# Minibinder design against a Rhodobacterales DUF3775 protein

The target was a DUF3775 domain-containing protein from Rhodobacterales, possibly a single domain of the full protein. Its binding site was formed by helices and adjoining loops, and mixed aromatic and aliphatic side chains with polar and charged ones.

Target sequence: MDIGADQVGEVILLAREMVEQFTGAEEQFDGLLEGMNEDELADLVALVWVGRGDFEAEEFEDARRTAMEQATIPTNEYLKGVDHLAEHLEAGLDAMGISPSDAEDSALEG

Starting minibinder, 74 residues: MEEAIRELEDLLRELRADGDLLQIMFEVAMVLQKNRVPLTEEERRRWEAIDPRDPSDIEKLIAFMEAVIARLRQ

Computed backbone of the complex, before any changes:
Amino acid sequence: MDIGADQVGEVILLAREMVEQFTGAEEQFDGLLEGMNEDELADLVALVWVGRGDFEAEEFEDARRTAMEQATIPTNEYLKGVDHLAEHLEAGLDAMGISPSDAEDSALEG
Amino acid sequence: MEEAIRELEDLLRELRADGDLLQIMFEVAMVLQKNRVPLTEEERRRWEAIDPRDPSDIEKLIAFMEAVIARLRQ
């Protein structure tokens, strides 16, 4: 997994802010993802799919490769259409053995 | 394959109702991979011809999904 746990934590926090309709949250989310490379973006999508149960944690590399093959599709637009994005990312981190609360705490301190 | 057909049919229903082409294309790719559905050479070419940024290509995605579902039901 190329994306850092703190980067995923930032995405989770912004996803919650978008649900709460905080001013500027969508622009900050788009800007955060714009700064990520293709590998990091594919990791986010794969985490969502693992968190939803579409792939097992052991299948993470298959999930990220599938997302990578769709790299011409804007990942930020896809993720904004995913219901319960924050919860799915948290579940994906859990499945991969990464504490979601630690990731979110790291993002707040960074 | 029964699960793949069901999932593809659900996505097709969503796409026809008010689905976003970009959103549904990602979901279709995921469904095909997680269910290990290989595409024929023709199906792969049709998939690659769909431009997710062109809303009029929704008809191409619909036709693609119907063709895959029909093949899986044989």

Every structure and binding outcome described here was predicted by computation, and none was measured.

The binder met the site mainly through its second helix, which ran from target Pro74 and Tyr78, past Trp49 and Gln70, to Asp54, Phe55 and Thr66. A binder loop lay beside target Ile73. Each mutant carried one or two replacements in the binder and was compared with the reference, the best design up to that point.

## The loop and the ends of the contact helix

The first mutant carried Arg53→Glu, at a loop residue that only grazed target Thr72 and Pro74. The predicted effect was neutral, and the reference was kept. The glutamate rested against target Pro74, and charge seemed to matter little at this peripheral position.

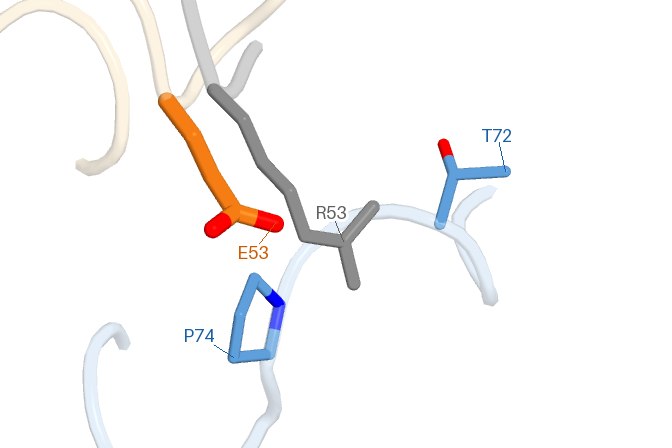
Arg53→Glu beside target Thr72 and Pro74, with the old side chain in gray, the new one in orange and target residues in blue. In every panel, a dashed line is a polar contact in that particular model; some don't hold up in repeat predictions, and the text doesn't count them.

Gln23→Trp was paired with Arg53→His in the same loop position. The glutamine had lain against target Tyr78 and Gly81. This mutant came out level in the prediction and was not adopted. The tryptophan kept those neighbours and hydrogen-bonded to the backbone of target Tyr78, while the histidine bonded to the backbone of target Thr72. Binder Leu22 lost touch with target Glu77 and Tyr78, which may have offset the gains.

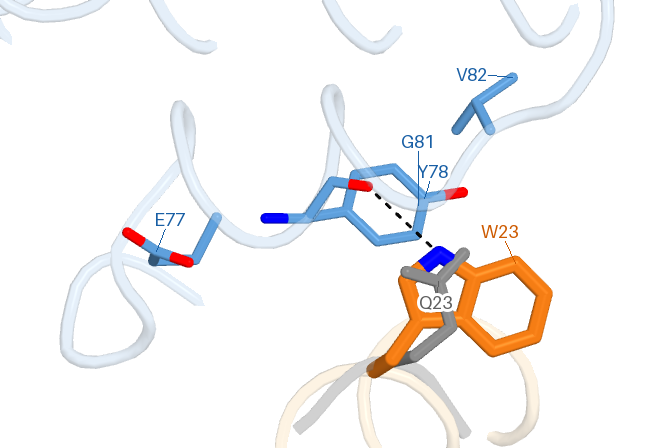
Gln23→Trp with target Glu77, Tyr78, Gly81 and Val82.

Lys34→Leu replaced a residue that leaned on target Asp54 and Phe55 and formed a salt bridge with the aspartate. It was predicted to weaken binding. Leucine still touched both residues but had no charge to pair with the carboxylate, the likely reason for the loss.

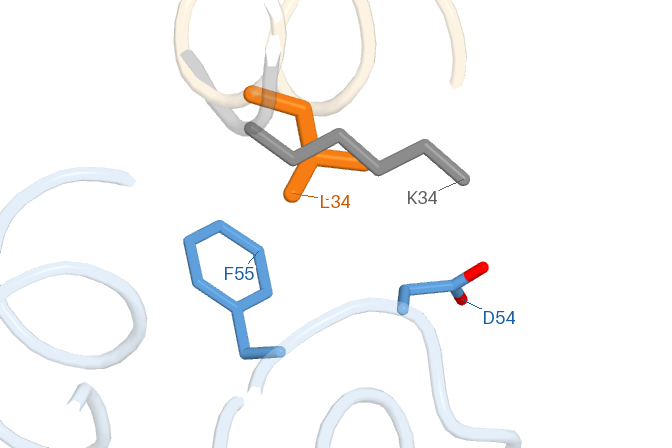
Lys34→Leu beside target Asp54 and Phe55.

In the loop, Pro52→Lys changed a residue resting on target Ile73. By the model, the mutant was about as likely to bind as the reference, so proline stayed. Lysine preserved that contact and added a hydrogen bond to target Gln70, perhaps worth little given the cost of ordering a long, flexible side chain.

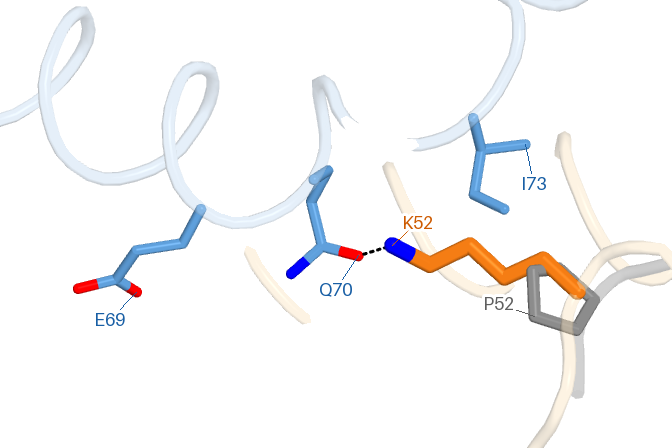
Pro52→Lys with target Glu69, Gln70 and Ile73.

## The helix face over target Trp49, Phe55 and Tyr78

Gln23→Arg and Met30→Asn were made together. The glutamine had touched target Tyr78 and Gly81, and the methionine target Trp49, Asp54 and Phe55. The mutant came out far behind in the prediction and could not be placed reliably on the target. A short, polar asparagine was probably a poor match for the aromatic patch, although the arginine may have contributed.

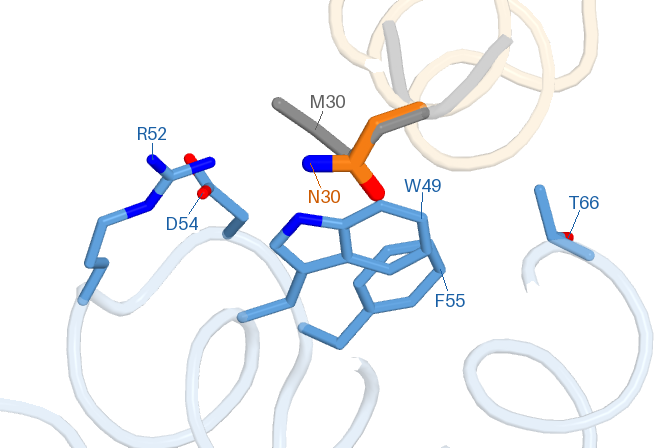
Met30→Asn in an overlay of the two designs, with target Trp49, Arg52, Asp54, Phe55 and Thr66.

Gln33→Ala shortened a side chain that reached target Phe55 and Thr66. The predicted effect was positive, and this mutant became the reference. Alanine touched only the threonine. Elsewhere, binder Arg53 settled against target Pro74, and binder Glu7 no longer sat near the like charge of target Asp54. A small residue with a strong preference for helices may have let the binder seat more comfortably.

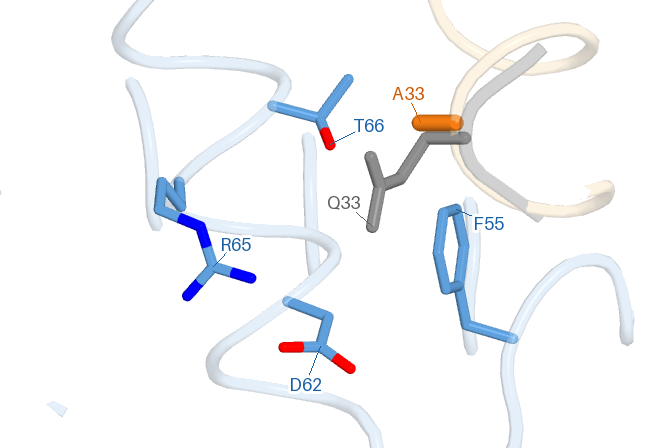
Gln33→Ala with target Phe55, Asp62, Arg65 and Thr66.

Met30→Trp put a double ring where methionine had met target Trp49, Asp54 and Phe55. It was expected to reduce affinity sharply. No dependable binding arrangement emerged, suggesting that a space suited to a slender, flexible chain could not take a rigid indole.

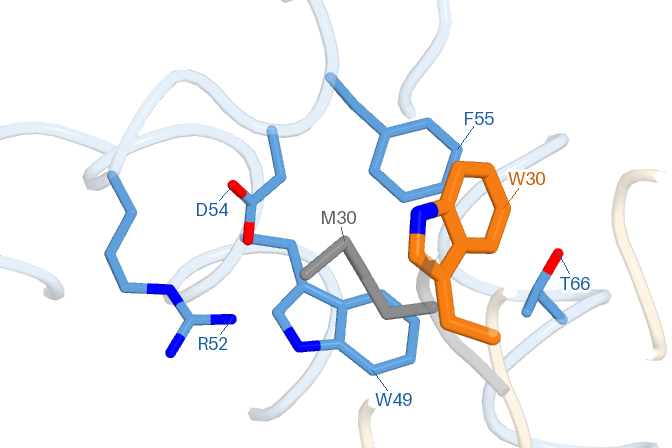
Met30→Trp among target Trp49, Arg52, Asp54, Phe55 and Thr66.

Leu22→Ile moved the branch point of a side chain bordered by target Ile73, Pro74, Glu77 and Tyr78. The replacement was predicted to strengthen binding and joined Ala33 in the reference. Isoleucine had the same partners, but binder Phe26 now also reached target Val45 and Thr75, and binder Pro52 reached target Pro74. The benefit may have come from a subtle adjustment of the surrounding packing.

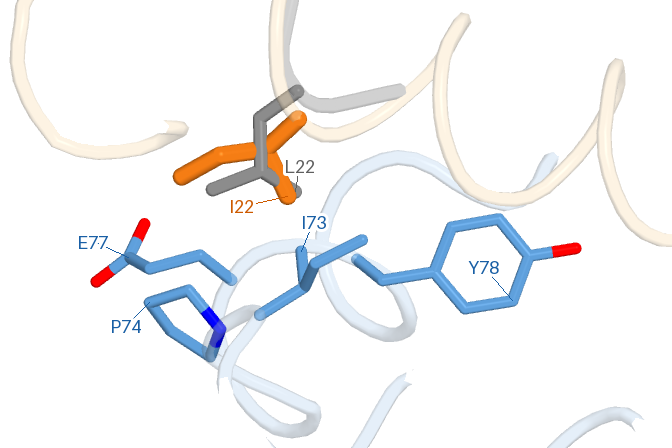
Leu22→Ile with target Ile73, Pro74, Glu77 and Tyr78.

The next mutant combined Ala33→Val, against target Thr66, with Lys34→Arg, at the salt bridge to target Asp54. By the model, it was much less likely to bind. Valine still touched the threonine, while arginine hydrogen-bonded to the aspartate's backbone in place of the salt bridge. The lost charge pair, valine's poor fit to a helix, or both could have been responsible.

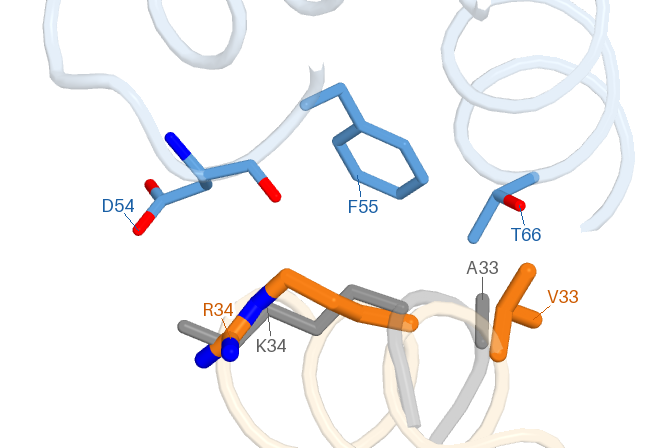
Ala33→Val and Lys34→Arg with target Asp54, Phe55 and Thr66.

## Around target Gln70 and Ile73

Phe26→Trp enlarged a central residue surrounded by target Val45, Trp49, Gln70, Ile73, Thr75 and Tyr78. It came out ahead in the prediction and was carried forward. Tryptophan retained those neighbours, extended to target Ala67 and hydrogen-bonded to the backbone of target Ile73. That bond, which a phenyl ring cannot make, plausibly contributed.

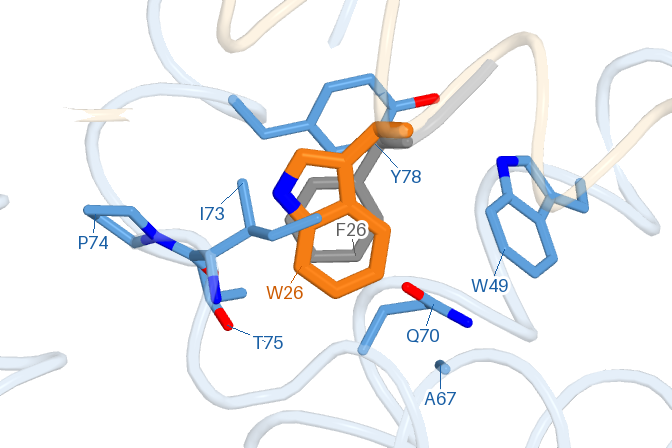
Phe26→Trp among target Trp49, Ala67, Gln70, Ile73, Pro74, Thr75 and Tyr78.

Ala29→Leu came with Pro52→Ile. The alanine had faced target Gln70, and the proline target Ile73 and Pro74. Their joint predicted effect was negative. Leucine found no additional partner, and the new isoleucine touched only target Pro74. Extra bulk on the helix or the loop's lost contact with target Ile73 might have been the cause.

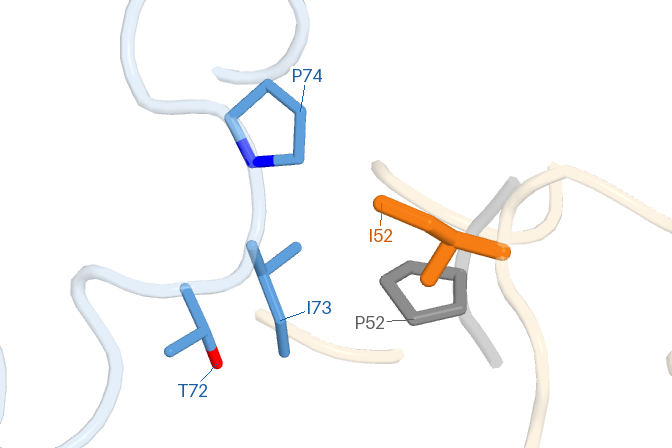
Pro52→Ile beside target Thr72, Ile73 and Pro74.

Met25→Gln altered a residue lying on target Ile73, and the accompanying Arg46→Gln altered a third-helix residue with no consistent target contact. The pair was expected to reduce affinity. Binder Gln25 stayed against the isoleucine, but binder Ile22 lost target Pro74 and Tyr78, and binder Trp47 lost a hydrogen bond to target Gln70. A polar amide may have suited this hydrophobic spot less well, though an indirect effect from position 46 remained possible.

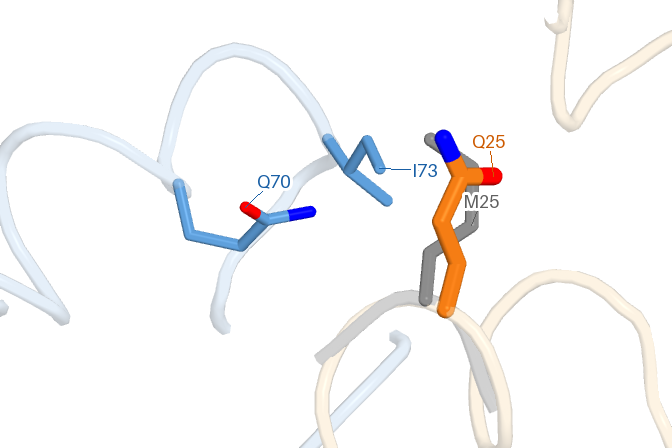
Met25→Gln beside target Gln70 and Ile73.

Met30→Tyr and Ala33→Thr changed, respectively, the residue on target Trp49, Asp54 and Phe55 and the one on target Thr66. Together they were predicted to weaken binding greatly. The model found no trustworthy placement for the binder. This echoed the result with tryptophan at position 30, but the branched threonine could also have played a part.

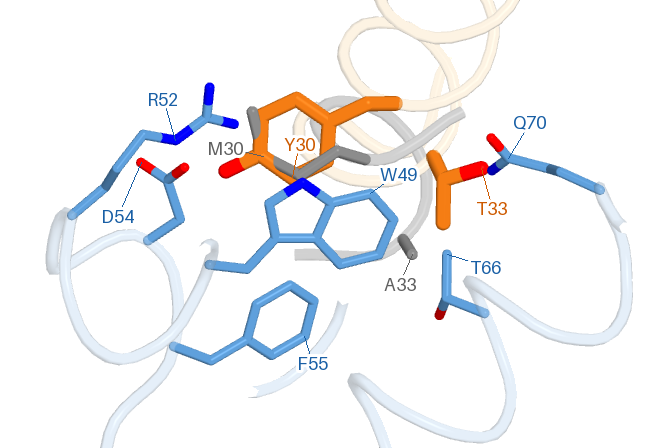
Met30→Tyr and Ala33→Thr with target Trp49, Arg52, Asp54, Phe55, Thr66 and Gln70.

Trp26→Met was combined with Pro52→Ser. The tryptophan had filled the space bounded by target Trp49, Gln70, Ile73 and Tyr78, and the proline had touched target Ile73 and Pro74. The mutant was more likely to bind, by the model, and became the reference. Methionine kept those central partners but gave up the backbone hydrogen bond and target Val45, Ala67 and Thr75. Serine touched only target Ile73. The contacts did not explain the gain, and neither replacement could be credited alone.

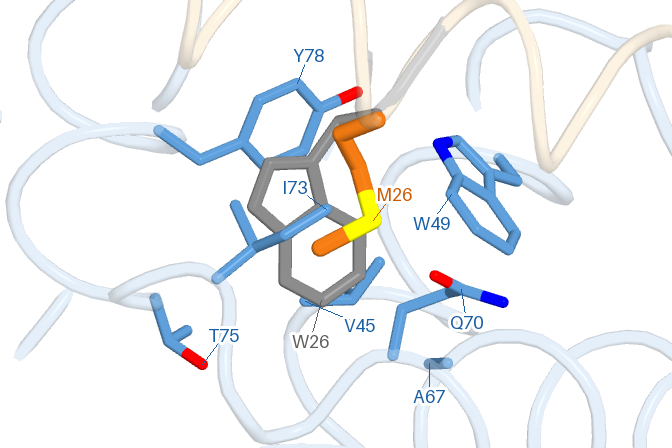
Trp26→Met among target Val45, Trp49, Ala67, Gln70, Ile73, Thr75 and Tyr78.

## The flanks at target Tyr78 and Thr66

Gln23→Gly removed a side chain that lay on target Tyr78 and Gly81 and, in this reference, hydrogen-bonded to the backbone of target Glu77 and Tyr78. Predicted binding was essentially unchanged, and glutamine was retained. Glycine merely brushed the tyrosine, so the lost interactions had apparently contributed little.

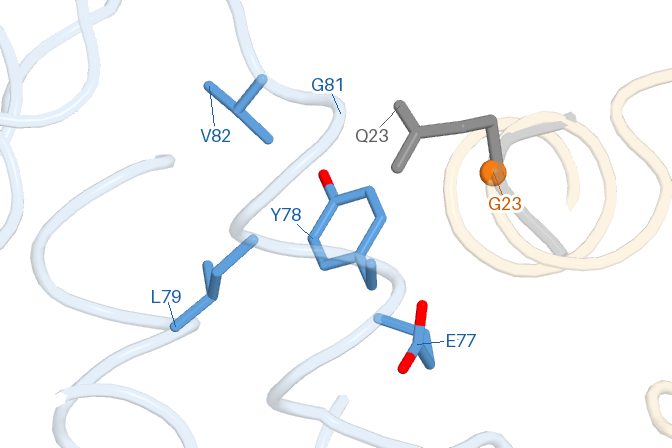
Gln23→Gly with target Glu77, Tyr78, Leu79, Gly81 and Val82.

Gln23→Gly was then paired with Glu27→Lys. The glutamate had formed a salt bridge with target Arg52 and a hydrogen bond with target Tyr78. The predicted effect was strongly negative. The binder sat differently, with neither new residue in steady contact with the target. Since the glycine alone had been tolerated, the charge reversal was the probable cause, turning attraction to the arginine into repulsion.

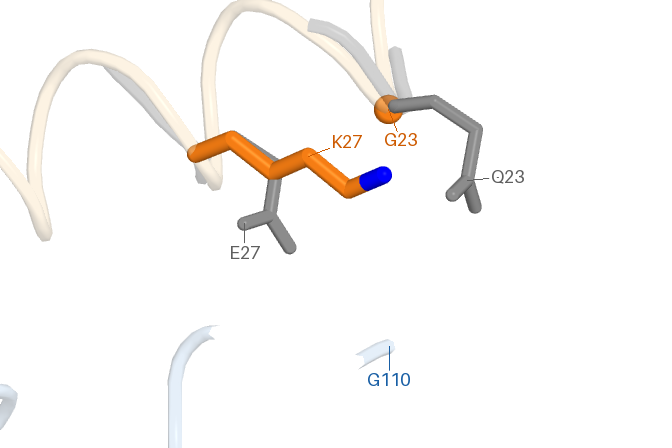
Gln23→Gly and Glu27→Lys in an overlay of the two binders, with target Gly110.

Ala33→His, facing target Thr66, was made alongside Ser52→Pro, next to target Ile73. This mutant fell far behind in the prediction. Histidine reached target Phe55 and hydrogen-bonded to target Asp62 and Thr66, and proline regained target Pro74, but binder Lys34 lost contact with target Phe55. The larger residue at position 33 may have disturbed the seating of the helix despite its new bonds, although its effect was not separated from the proline's.

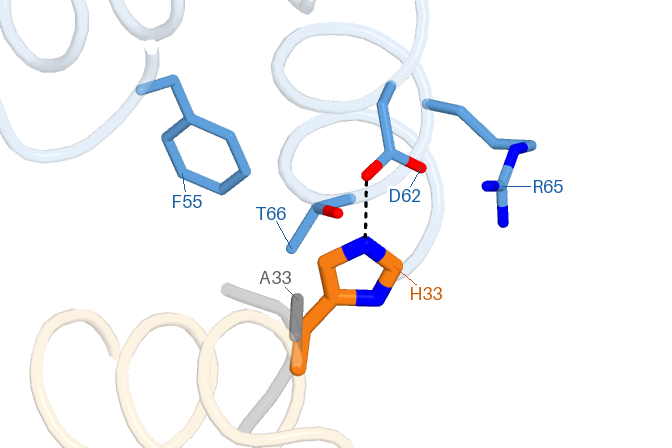
Ala33→His with target Phe55, Asp62, Arg65 and Thr66.

Gln23→Tyr and Met30→Tyr replaced the glutamine beside target Tyr78 and the methionine on target Trp49, Asp54 and Phe55. They were expected to reduce affinity substantially. Binder Tyr23 reached target Val82 but lacked the glutamine's backbone hydrogen bonds, while binder Tyr30 kept the methionine's neighbours. Position 23 had tolerated both glycine and tryptophan, so the ring at position 30 was the likelier cause.

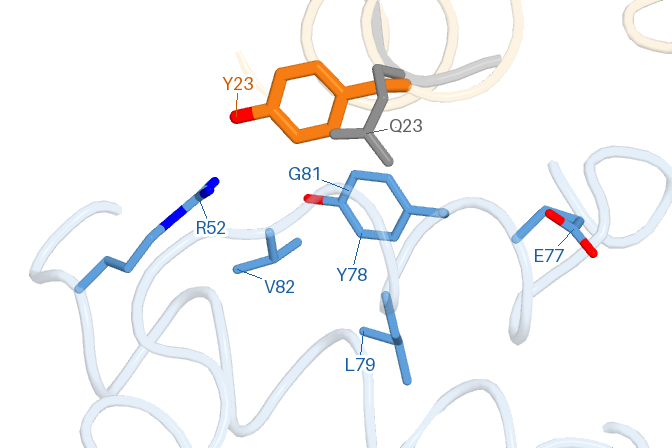
Gln23→Tyr with target Arg52, Glu77, Tyr78, Leu79, Gly81 and Val82.

## The centre of the site

Met26→Phe restored the starting residue where methionine touched target Trp49, Gln70, Ile73 and Tyr78. It was predicted to weaken binding, and methionine stayed. The ring kept those partners and added target Val45 and Thr75, so lost contact was not the reason. Methionine may have adapted better to the local shape. Size alone was an unlikely explanation, because tryptophan had also come out ahead of phenylalanine.

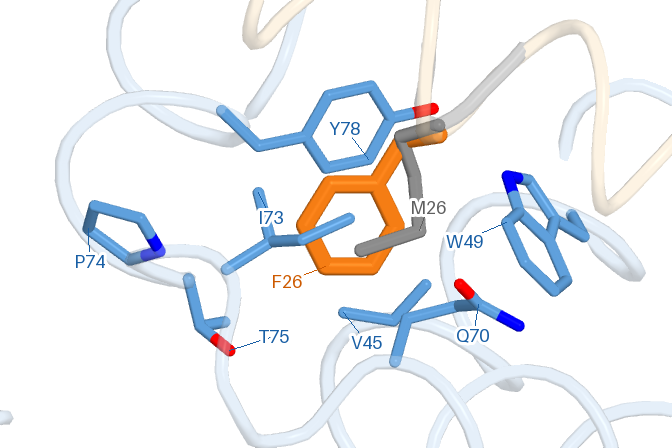
Met26→Phe among target Val45, Trp49, Gln70, Ile73, Pro74, Thr75 and Tyr78.

## The interface as a whole

The best design carried Leu22→Ile, Phe26→Met, Gln33→Ala and Pro52→Ser. It came out far ahead of the starting binder in the prediction, and its interface was modelled with confidence.

Final sequence: MEEAIRELEDLLRELRADGDLIQIMMEVAMVLAKNRVPLTEEERRRWEAIDSRDPSDIEKLIAFMEAVIARLRQ

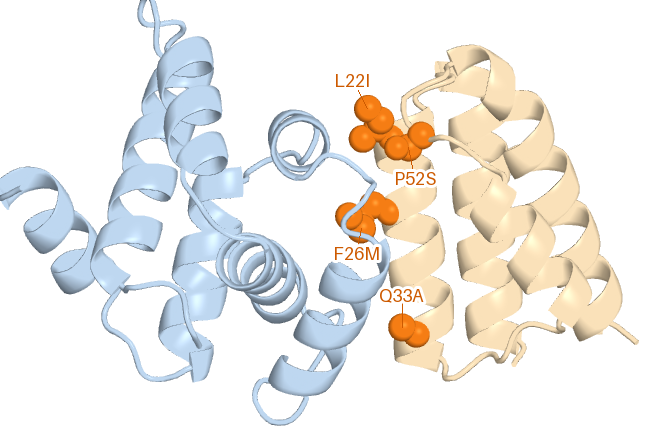
The final complex, with the target in pale blue, the binder in pale orange and side chains that differ from the start as orange spheres.

The predictions favored a helix with a hydrophobic face and correctly paired charges. On the binder, isoleucine at 22 suited the surface around target Pro74 and Tyr78, and methionines at 26 and 30 covered the aromatic patch around target Trp49. Tryptophan was also preferred to phenylalanine at 26. Binder Glu27 paired with target Arg52, and binder Lys34 with target Asp54. Alanine was favored at binder position 33 and remained at 29, while binder Met25 and Ser52 rested on target Ile73 and binder Trp47 bonded to target Gln70. Binder positions 23 and 53 tolerated very different side chains.

The changes to avoid in the binder, by the same predictions, were an aromatic ring at 30, a positive charge at 27 and loss of the salt bridge at 34. Paired replacements argued less firmly against polar residues at 25 or 30, extra bulk at 29, and branched or large residues at 33. Side chains that fitted the available space and preserved both salt bridges were a better guide to predicted binding than added contacts or hydrogen bonds.